# A nanobody against a YtkA-like domain

The surface covered by the nanobody lay on a YtkA-like domain-containing protein from Bacillales. It combined short helices, a strand edge and loops, with acidic, polar and nonpolar residues side by side. All structures and changes in binding described here came from computation, not from measurement.

Target sequence: MKKMWLAVATTAVLVAGCSSNSAEPEVPEIVEVEIQTPTEVPLAPLTLEARVTQAGKELEDAHVQFEFWQSGLRDEGYMLDGEYQGDGIYQVKVEPEQDGIYYMFAHTTASGMHVMPKQEIKIGEPTMDEVIPEGPNDNNDMR

Starting nanobody: EVQLVESGGGVVQPGGSLRLSCVASRITVSTHVMAWYRQTPGNQRDWLATIVRSGDTKYADSVKGRFTVSRDNAKNTVYLQMNSLRPEDTALYYCRDWKHGYWGQGTLVTVSS

Predicted complex (target, then binder):
């Protein structure tokens, strides 16, 4: 009976292999999110767009939420689900109603990662002195 | 159409105080982002202060600590309390409904040096 757990102690099987295999690809396969929305547009309906890849592979099962707001007014902004368009591309349409400086996030959850690139968008011909400056927390995940 | 009427401007000595009022019609100030601006001759309007729907406020650095924006929802009115006034505060002061971009007519503040 006690000699059988010695055979289990030849669990060199257990000791050696298993932990090492869980260390394969130590380099995280980073989820990359590229905002493809133009940075300067006229005052018109606008498509927010981002491309999501991981190790060069386009991801079709990411969860992308676009946040869109006018400078200094993030609390008044929108959070909208992106729709997959193929080729790793997610989109949503917004309809800004005035010239201004706007910002967007592409809040992306994929493969257990959260990635949220930010972009400034000039819409129409805003008067820059009239633009409300960003708040101190407007780069944070939380609103 | 939305109408914003500013009042309370006047002539004051340096270090003095004024309270501006902005009475709104056809919008509700408590459900809109409201802002104060000022303009000197030959210049664009400069942003000064904002009050958002939650009641949170923001200020330009040039007025922080001296100016306070507030509202009275029962009177549908936004206020700008201006303290420690300086000659460079001399301007035409505007109220704005930020979501729709409406402007008031302005009220003149003169701080004599």
């Amino acid at each position: 009976m006690k000699k059988m757990w010695l055979a289990v102690a030849t669990t060199a099987v257990l000791v050696a292999g298993c932990s090492s295999n869980s260390a394969e690809p130590e380099v995280p396969e980073i989820v990359e999110v590229e905002i493809q929305t133009p940075t300067e547009v006229p005052l018109a309906p606008l498509t927010l767009e981002a491309r999501v890849t991981q190790a060069g592979k386009e991801l079709e099962d990411a969860h992308v939420q676009f946040e869109f707001w006018q400078s200094g007014l993030r609390d008044e902004g929108y959070m909208l689900d992106g729709e997959y368009q193929g080729d790793g591309i997610y989109q949503v349409k917004v309809e800004p109603e005035q010239d201004g400086i706007y910002y967007m996030f592409a809040h992306t959850t994929a493969s257990g990662m959260h990635v949220m690139p930010k972009q400034e968008i000039k819409i129409g011909e805003p008067t820059m002195d009239e633009v409300i400056p960003e708040g101190p927390n407007d780069n944070n995940d939380m609103r | 159409e939305v109408q914003l009427v500013e009042s309370g401007g006047g002539v004051v000595q340096p270090g003095g105080s004024l309270r501006l009022s902005c009475v709104a019609s056809r919008i509700t100030v408590s459900t809109h982002v409201m802002a104060w601006y000022r303009q000197t001759p030959g210049n664009q309007r400069d942003w000064l202060a904002t009050i958002v729907r939650s009641g949170d406020t923001k200020y330009a650095d040039s007025v922080k600590g001296r100016f306070t924006v507030s509202r009275d929802n029962a009177k549908n009115t936004v206020y700008l309390q201006m303290n420690s006034l300086r000659p460079e505060d001399t301007a035409l002061y505007y109220c704005r409904d930020w979501k729709h971009g409406y402007w008031g007519q302005g009220t003149l503040v003169t701080v004599s040096s």

Residues were numbered sequentially along each chain, without an antibody numbering scheme. Every mutation was in the binder and was compared with the baseline, the best design up to that round.

## The CDR2 and CDR3 loops

Round 1 made R96Y/H100R in CDR3. The starting design had no reliable placement on the target, so neither old residue had known partners. Think of the pair as a downgrade to predicted binding. The variant was just as hard to place, leaving no contacts to explain the loss.

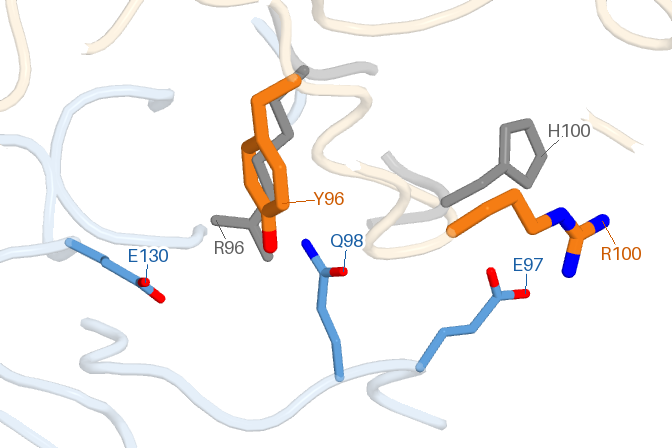
R96Y/H100R near target E97, Q98 and E130, with old side chains in gray, new ones in orange and target residues in blue. Here and below, any dashes link polar atoms that lie close in one sampled model; some don't hold up in repeat predictions, and the text doesn't count them.

Round 2 tried R53N in CDR2, where the arginine likewise had no assignable contacts. Where this mutation was made, predicted affinity slipped. The position remained uncertain, though losing a positive charge might have mattered against an acidic target.

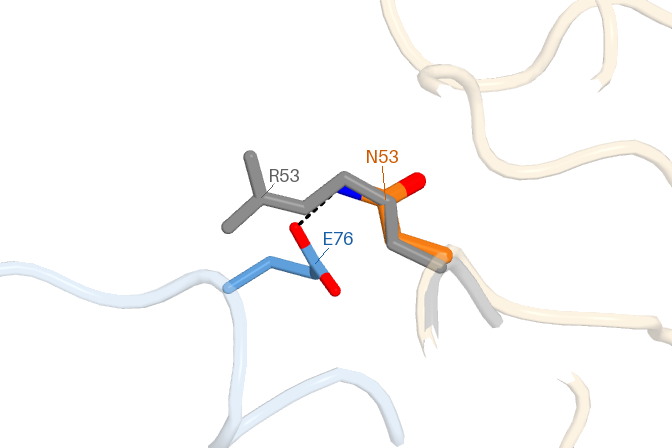
R53N beside target E76.

Round 3 tested K58L, at a CDR2 lysine whose partners were also unknown. Swapped into the baseline, it impaired modelled binding. No dependable complex emerged to show why.

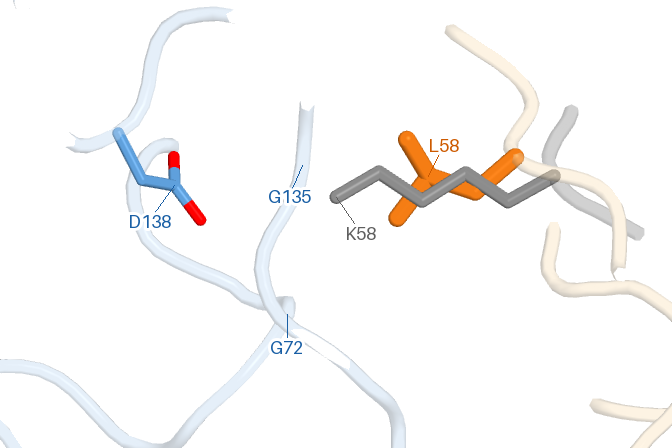
K58L with target G72, G135 and D138.

Round 4 replaced two arginines of uncertain contacts through R53Y/R96I. With both introduced, we saw looser predicted binding. The placement stayed unresolved, and neither mutation could be singled out. The starting design remained the baseline.

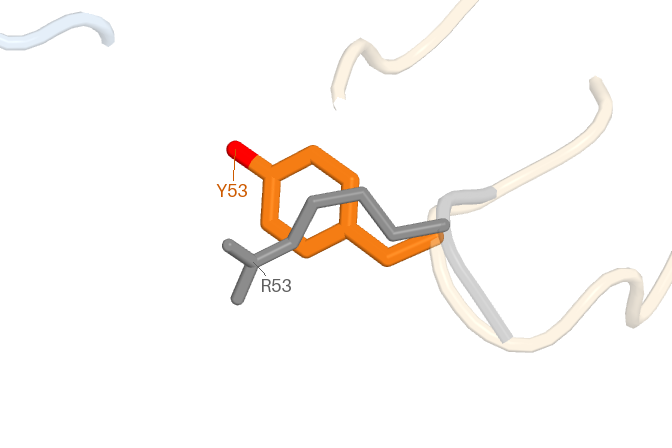
R53Y, with the old binder laid onto the new pose and no target residue close enough to draw.

## CDR2 and the target loops

Round 5 made K58R, at the same unplaced lysine. The change seemed to help predicted binding greatly, and it was carried forward. The complex now had a credible arrangement, with binder R58 hydrogen bonding to the backbone of target G72 and P133. Lysine carried the same charge, so the likely advantage was arginine's broad guanidinium group, which can bridge separate backbone carbonyls.

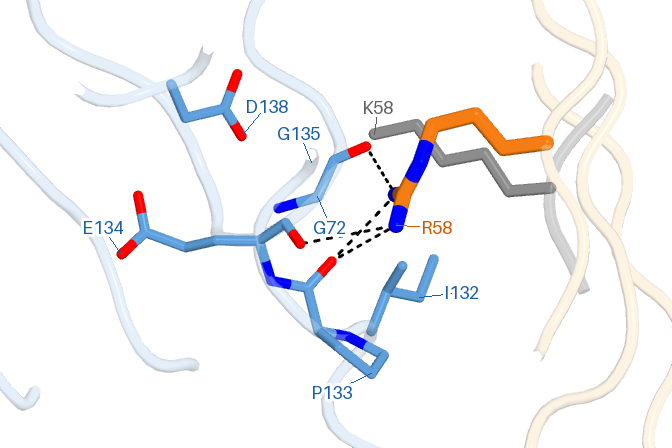
K58R with target G72, I132, P133, E134, G135 and D138.

Round 6 tried T50N, at a threonine that only grazed target L73 and I132. Think of it as a large downgrade to computed binding. The binder lost its well-defined placement. A more polar amide may have been unwelcome beside those nonpolar residues, though such light contacts hardly explained so large a loss.

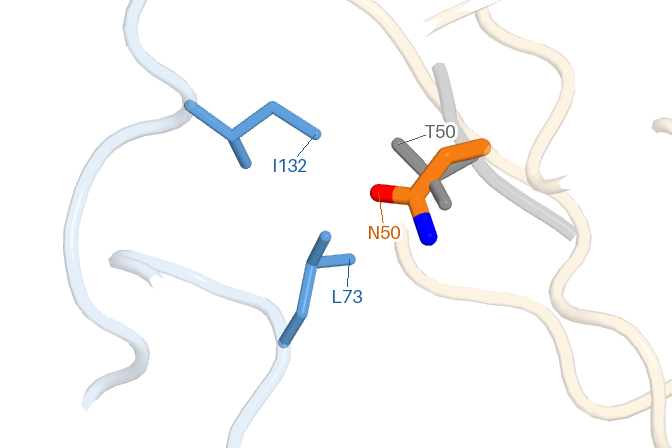
T50N beside target L73 and I132.

## Around target E76 and E130

Round 7 tested R53W. The arginine had rested against target E76, forming a salt bridge and a hydrogen bond from its own backbone. With tryptophan there, predicted affinity fell steeply, and the complex became uncertain. Like asparagine and tyrosine before it, tryptophan lacked the charge to pair with E76, a plausible common cause.

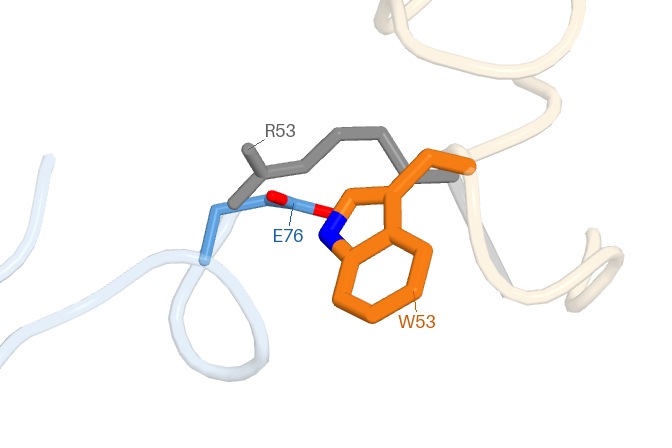
R53W beside target E76, with the variant laid onto the earlier design's pose.

Round 8 made R96I alone, at an arginine that merely brushed target E130. Swapped into the baseline, it severely impaired modelled binding. No trustworthy placement survived. The faint contact did not account for this, but attraction between the charges may have acted over a distance.

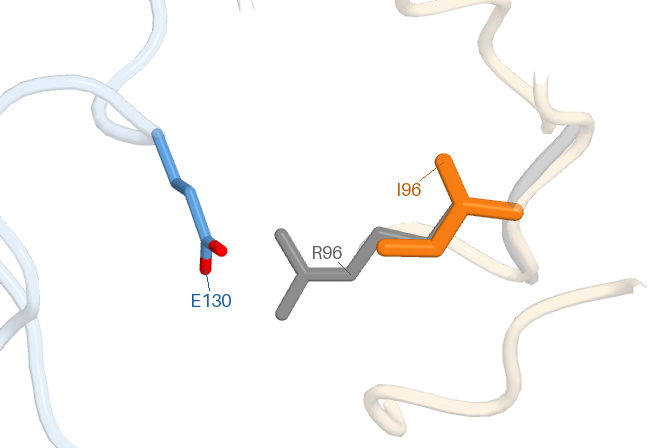
R96I beside target E130, with the variant laid onto the earlier design's pose.

Round 9 combined V52I/G101N. The CDR2 valine had leaned on target E76, while the CDR3 glycine had no lasting target contact. With both introduced, we saw tighter predicted binding, and the pair joined the baseline. Binder I52 reached target D75 as well as E76, N101 stayed clear, and a salt bridge between binder K99 and target E97 disappeared. The larger isoleucine may have covered the helix better, but neither mutation was tested alone.

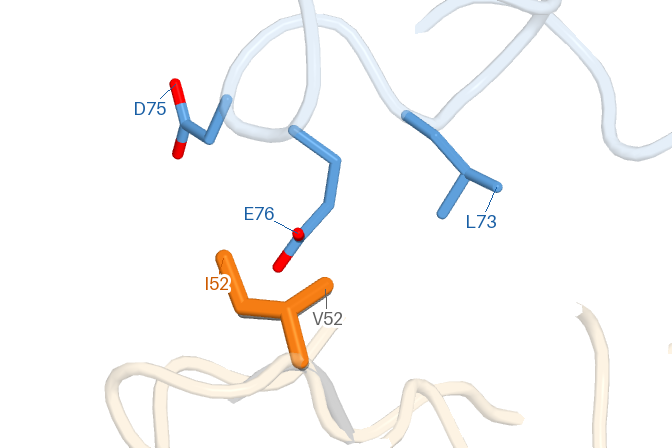
V52I with target L73, D75 and E76.

## CDR3 beside target L73 and I132

Round 10 tried W98I. The tryptophan had packed against target Q70, L73 and I132 and hydrogen bonded to Q70, while its backbone bonded to target Q98. The change seemed to help predicted binding and was kept. Isoleucine retained only the backbone bond and the I132 packing. The shrinking contacts did not explain the gain, though tryptophan may have been slightly too bulky.

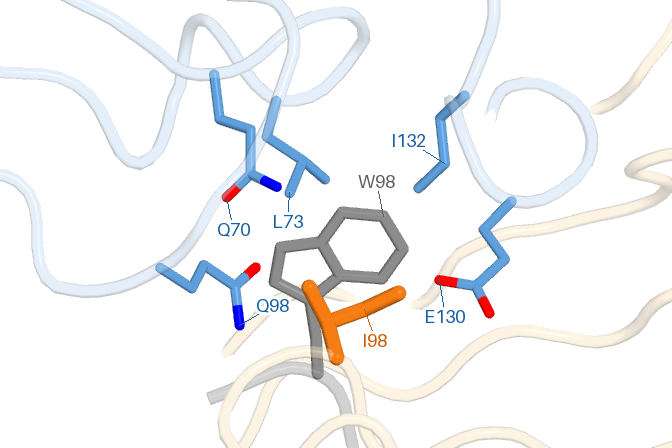
W98I with target Q70, L73, Q98, E130 and I132.

Round 11 followed with I98F, replacing the isoleucine that sat against target I132 and bonded through its backbone to target Q98. Think of it as a neutral mutation for predicted binding. Phenylalanine kept those contacts and added target L73, but binder K99 lost its backbone bond to target Q98. The site apparently accepted either nonpolar shape, and isoleucine stayed.

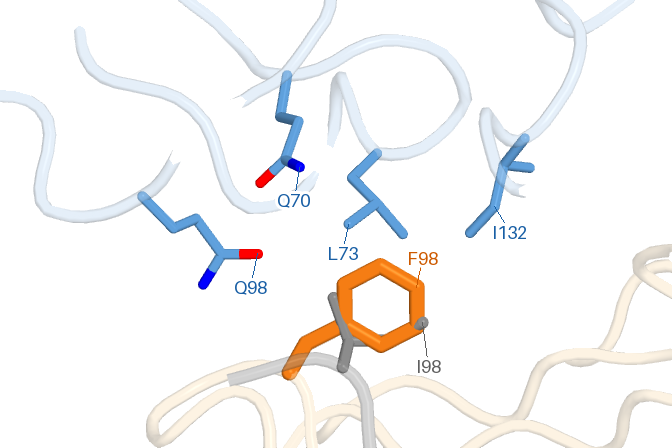
I98F with target Q70, L73, Q98 and I132.

Round 12 made K99F, at a lysine whose only steady contact was that backbone bond to target Q98. Where this mutation was made, predicted affinity climbed, giving a new baseline. Binder F99 lay against target L73 and E76, and framework R45 gained a salt bridge with target D129. The ring probably buried nonpolar surface that the lysine had left unused.

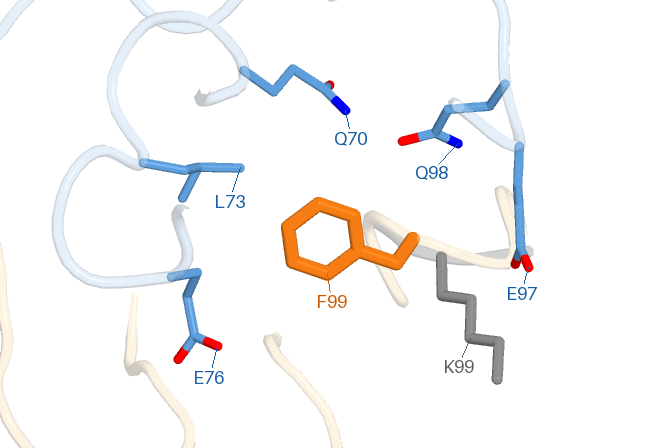
K99F with target Q70, L73, E76, E97 and Q98.

## Across the interface, from target G72 to G135

Round 13 tested R96L. By then the arginine formed a salt bridge with target E130 and a hydrogen bond to its backbone. Swapped into the baseline, leucine sharply impaired computed binding. It found no lasting partner, binder R45 lost its hold on target D129, and binder D46 sat near that like charge. Together with the earlier losses at position 96, this suggested that the acidic stretch needed a positive partner here.

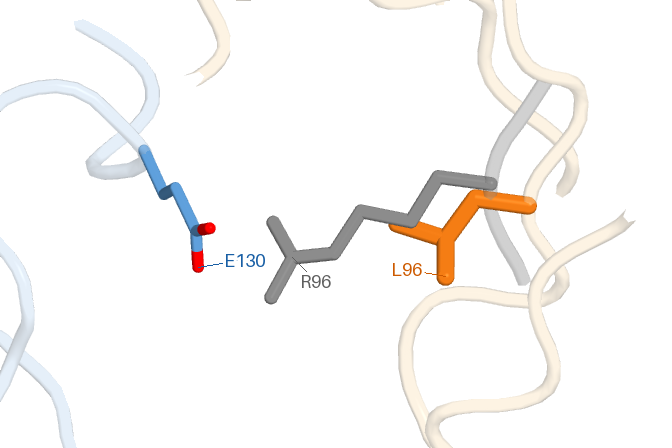
R96L beside target E130.

Round 14 tried R58V. The arginine had been hydrogen bonding to the backbone of target G72, P133 and E134 and resting on G135. With valine introduced, we saw far looser predicted binding. Valine made no steady contact, binder R45 lost its backbone bond to target D129, and binder R96 lost its salt bridge with E130. Like leucine, valine had no side-chain hydrogen bond donor, so the loss probably reflected a missing anchor between the target loops.

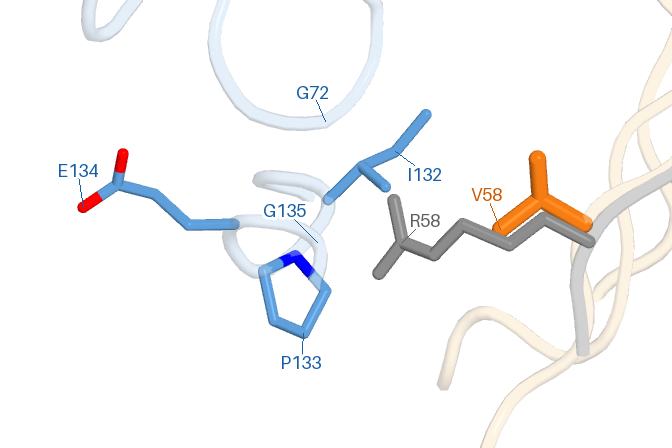
R58V with target G72, I132, P133, E134 and G135.

Round 15 combined I52L/I98Q. Binder I52 had packed against target D75 and E76, and I98 against L73 and I132, with its backbone bonded to target Q98. The pair seemed to hurt modelled binding. Leucine only skimmed target L73, D75 and E76, while glutamine kept L73 and the backbone bond but lost I132. Binder R45 released target D129, binder D46 came near that acid, and binder Q44 met target T127. Poorer packing at either mutated site could have been responsible.

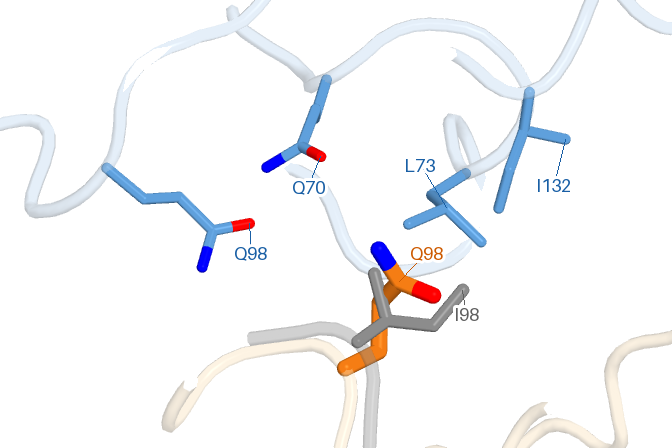
I98Q with target Q70, L73, Q98 and I132.

Round 16 made F99N, at the ring that lay on target L73 and E76. Think of it as a large downgrade to predicted binding. The binder adopted a different pose, with N99 hydrogen bonding to the backbone of target H114 and pairing backbone to backbone with M116. Those bonds apparently could not replace the ring's packing.

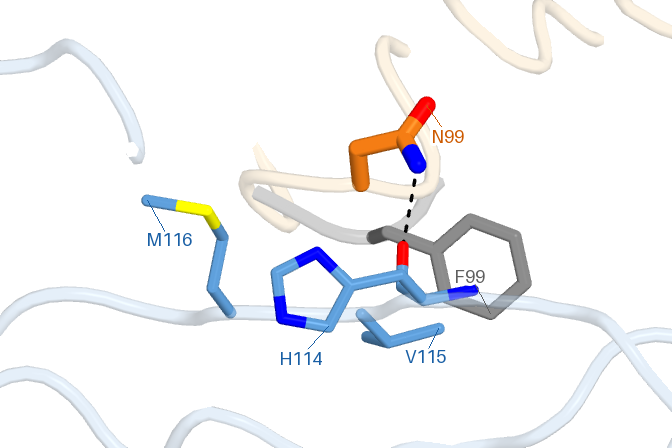
F99N with target H114, V115 and M116, the old binder laid onto the new pose.

## What the target surface favored

The best design came from round 12 and carried V52I/K58R/W98I/K99F/G101N. Its predicted binding was far better than that of the start, and its interface was modelled with confidence.

Final nanobody: EVQLVESGGGVVQPGGSLRLSCVASRITVSTHVMAWYRQTPGNQRDWLATIIRSGDTRYADSVKGRFTVSRDNAKNTVYLQMNSLRPEDTALYYCRDIFHNYWGQGTLVTVSS

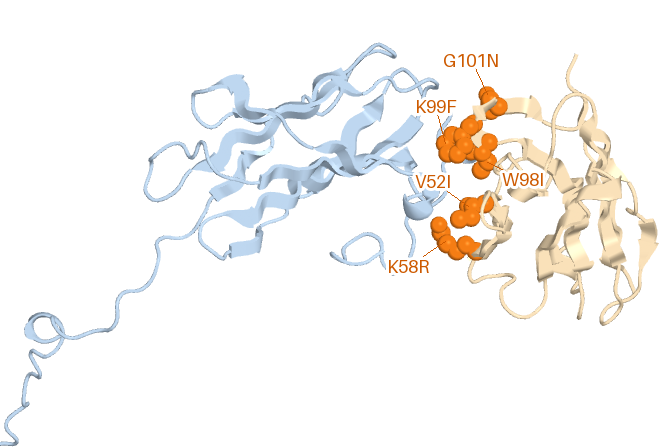
The final complex, with the target in pale blue, the binder in pale orange and side chains that differ from the start as orange spheres.

The predictions favored arginine at three binder positions: 58 to bridge the backbone of target G72, P133 and E134, 53 to pair with E76, and 96 to pair with E130. Between them, they favored nonpolar packing, with isoleucine or phenylalanine at 98 against target I132 and phenylalanine at 99 against L73 and E76. Isoleucine at 52 covered target D75 and E76, although its benefit was never separated from G101N.

The framework also contributed, through positions that were never varied. Binder R45 paired with target D129 and E130, Y37 and W103 packed against E130, and W47 covered I132 and P133.

The predictions argued against uncharged replacements for the arginines at 53, 58 and 96, and even against lysine at 58. They also disfavored asparagine at 50 or 99, tryptophan at 98, and the I52L/I98Q pair.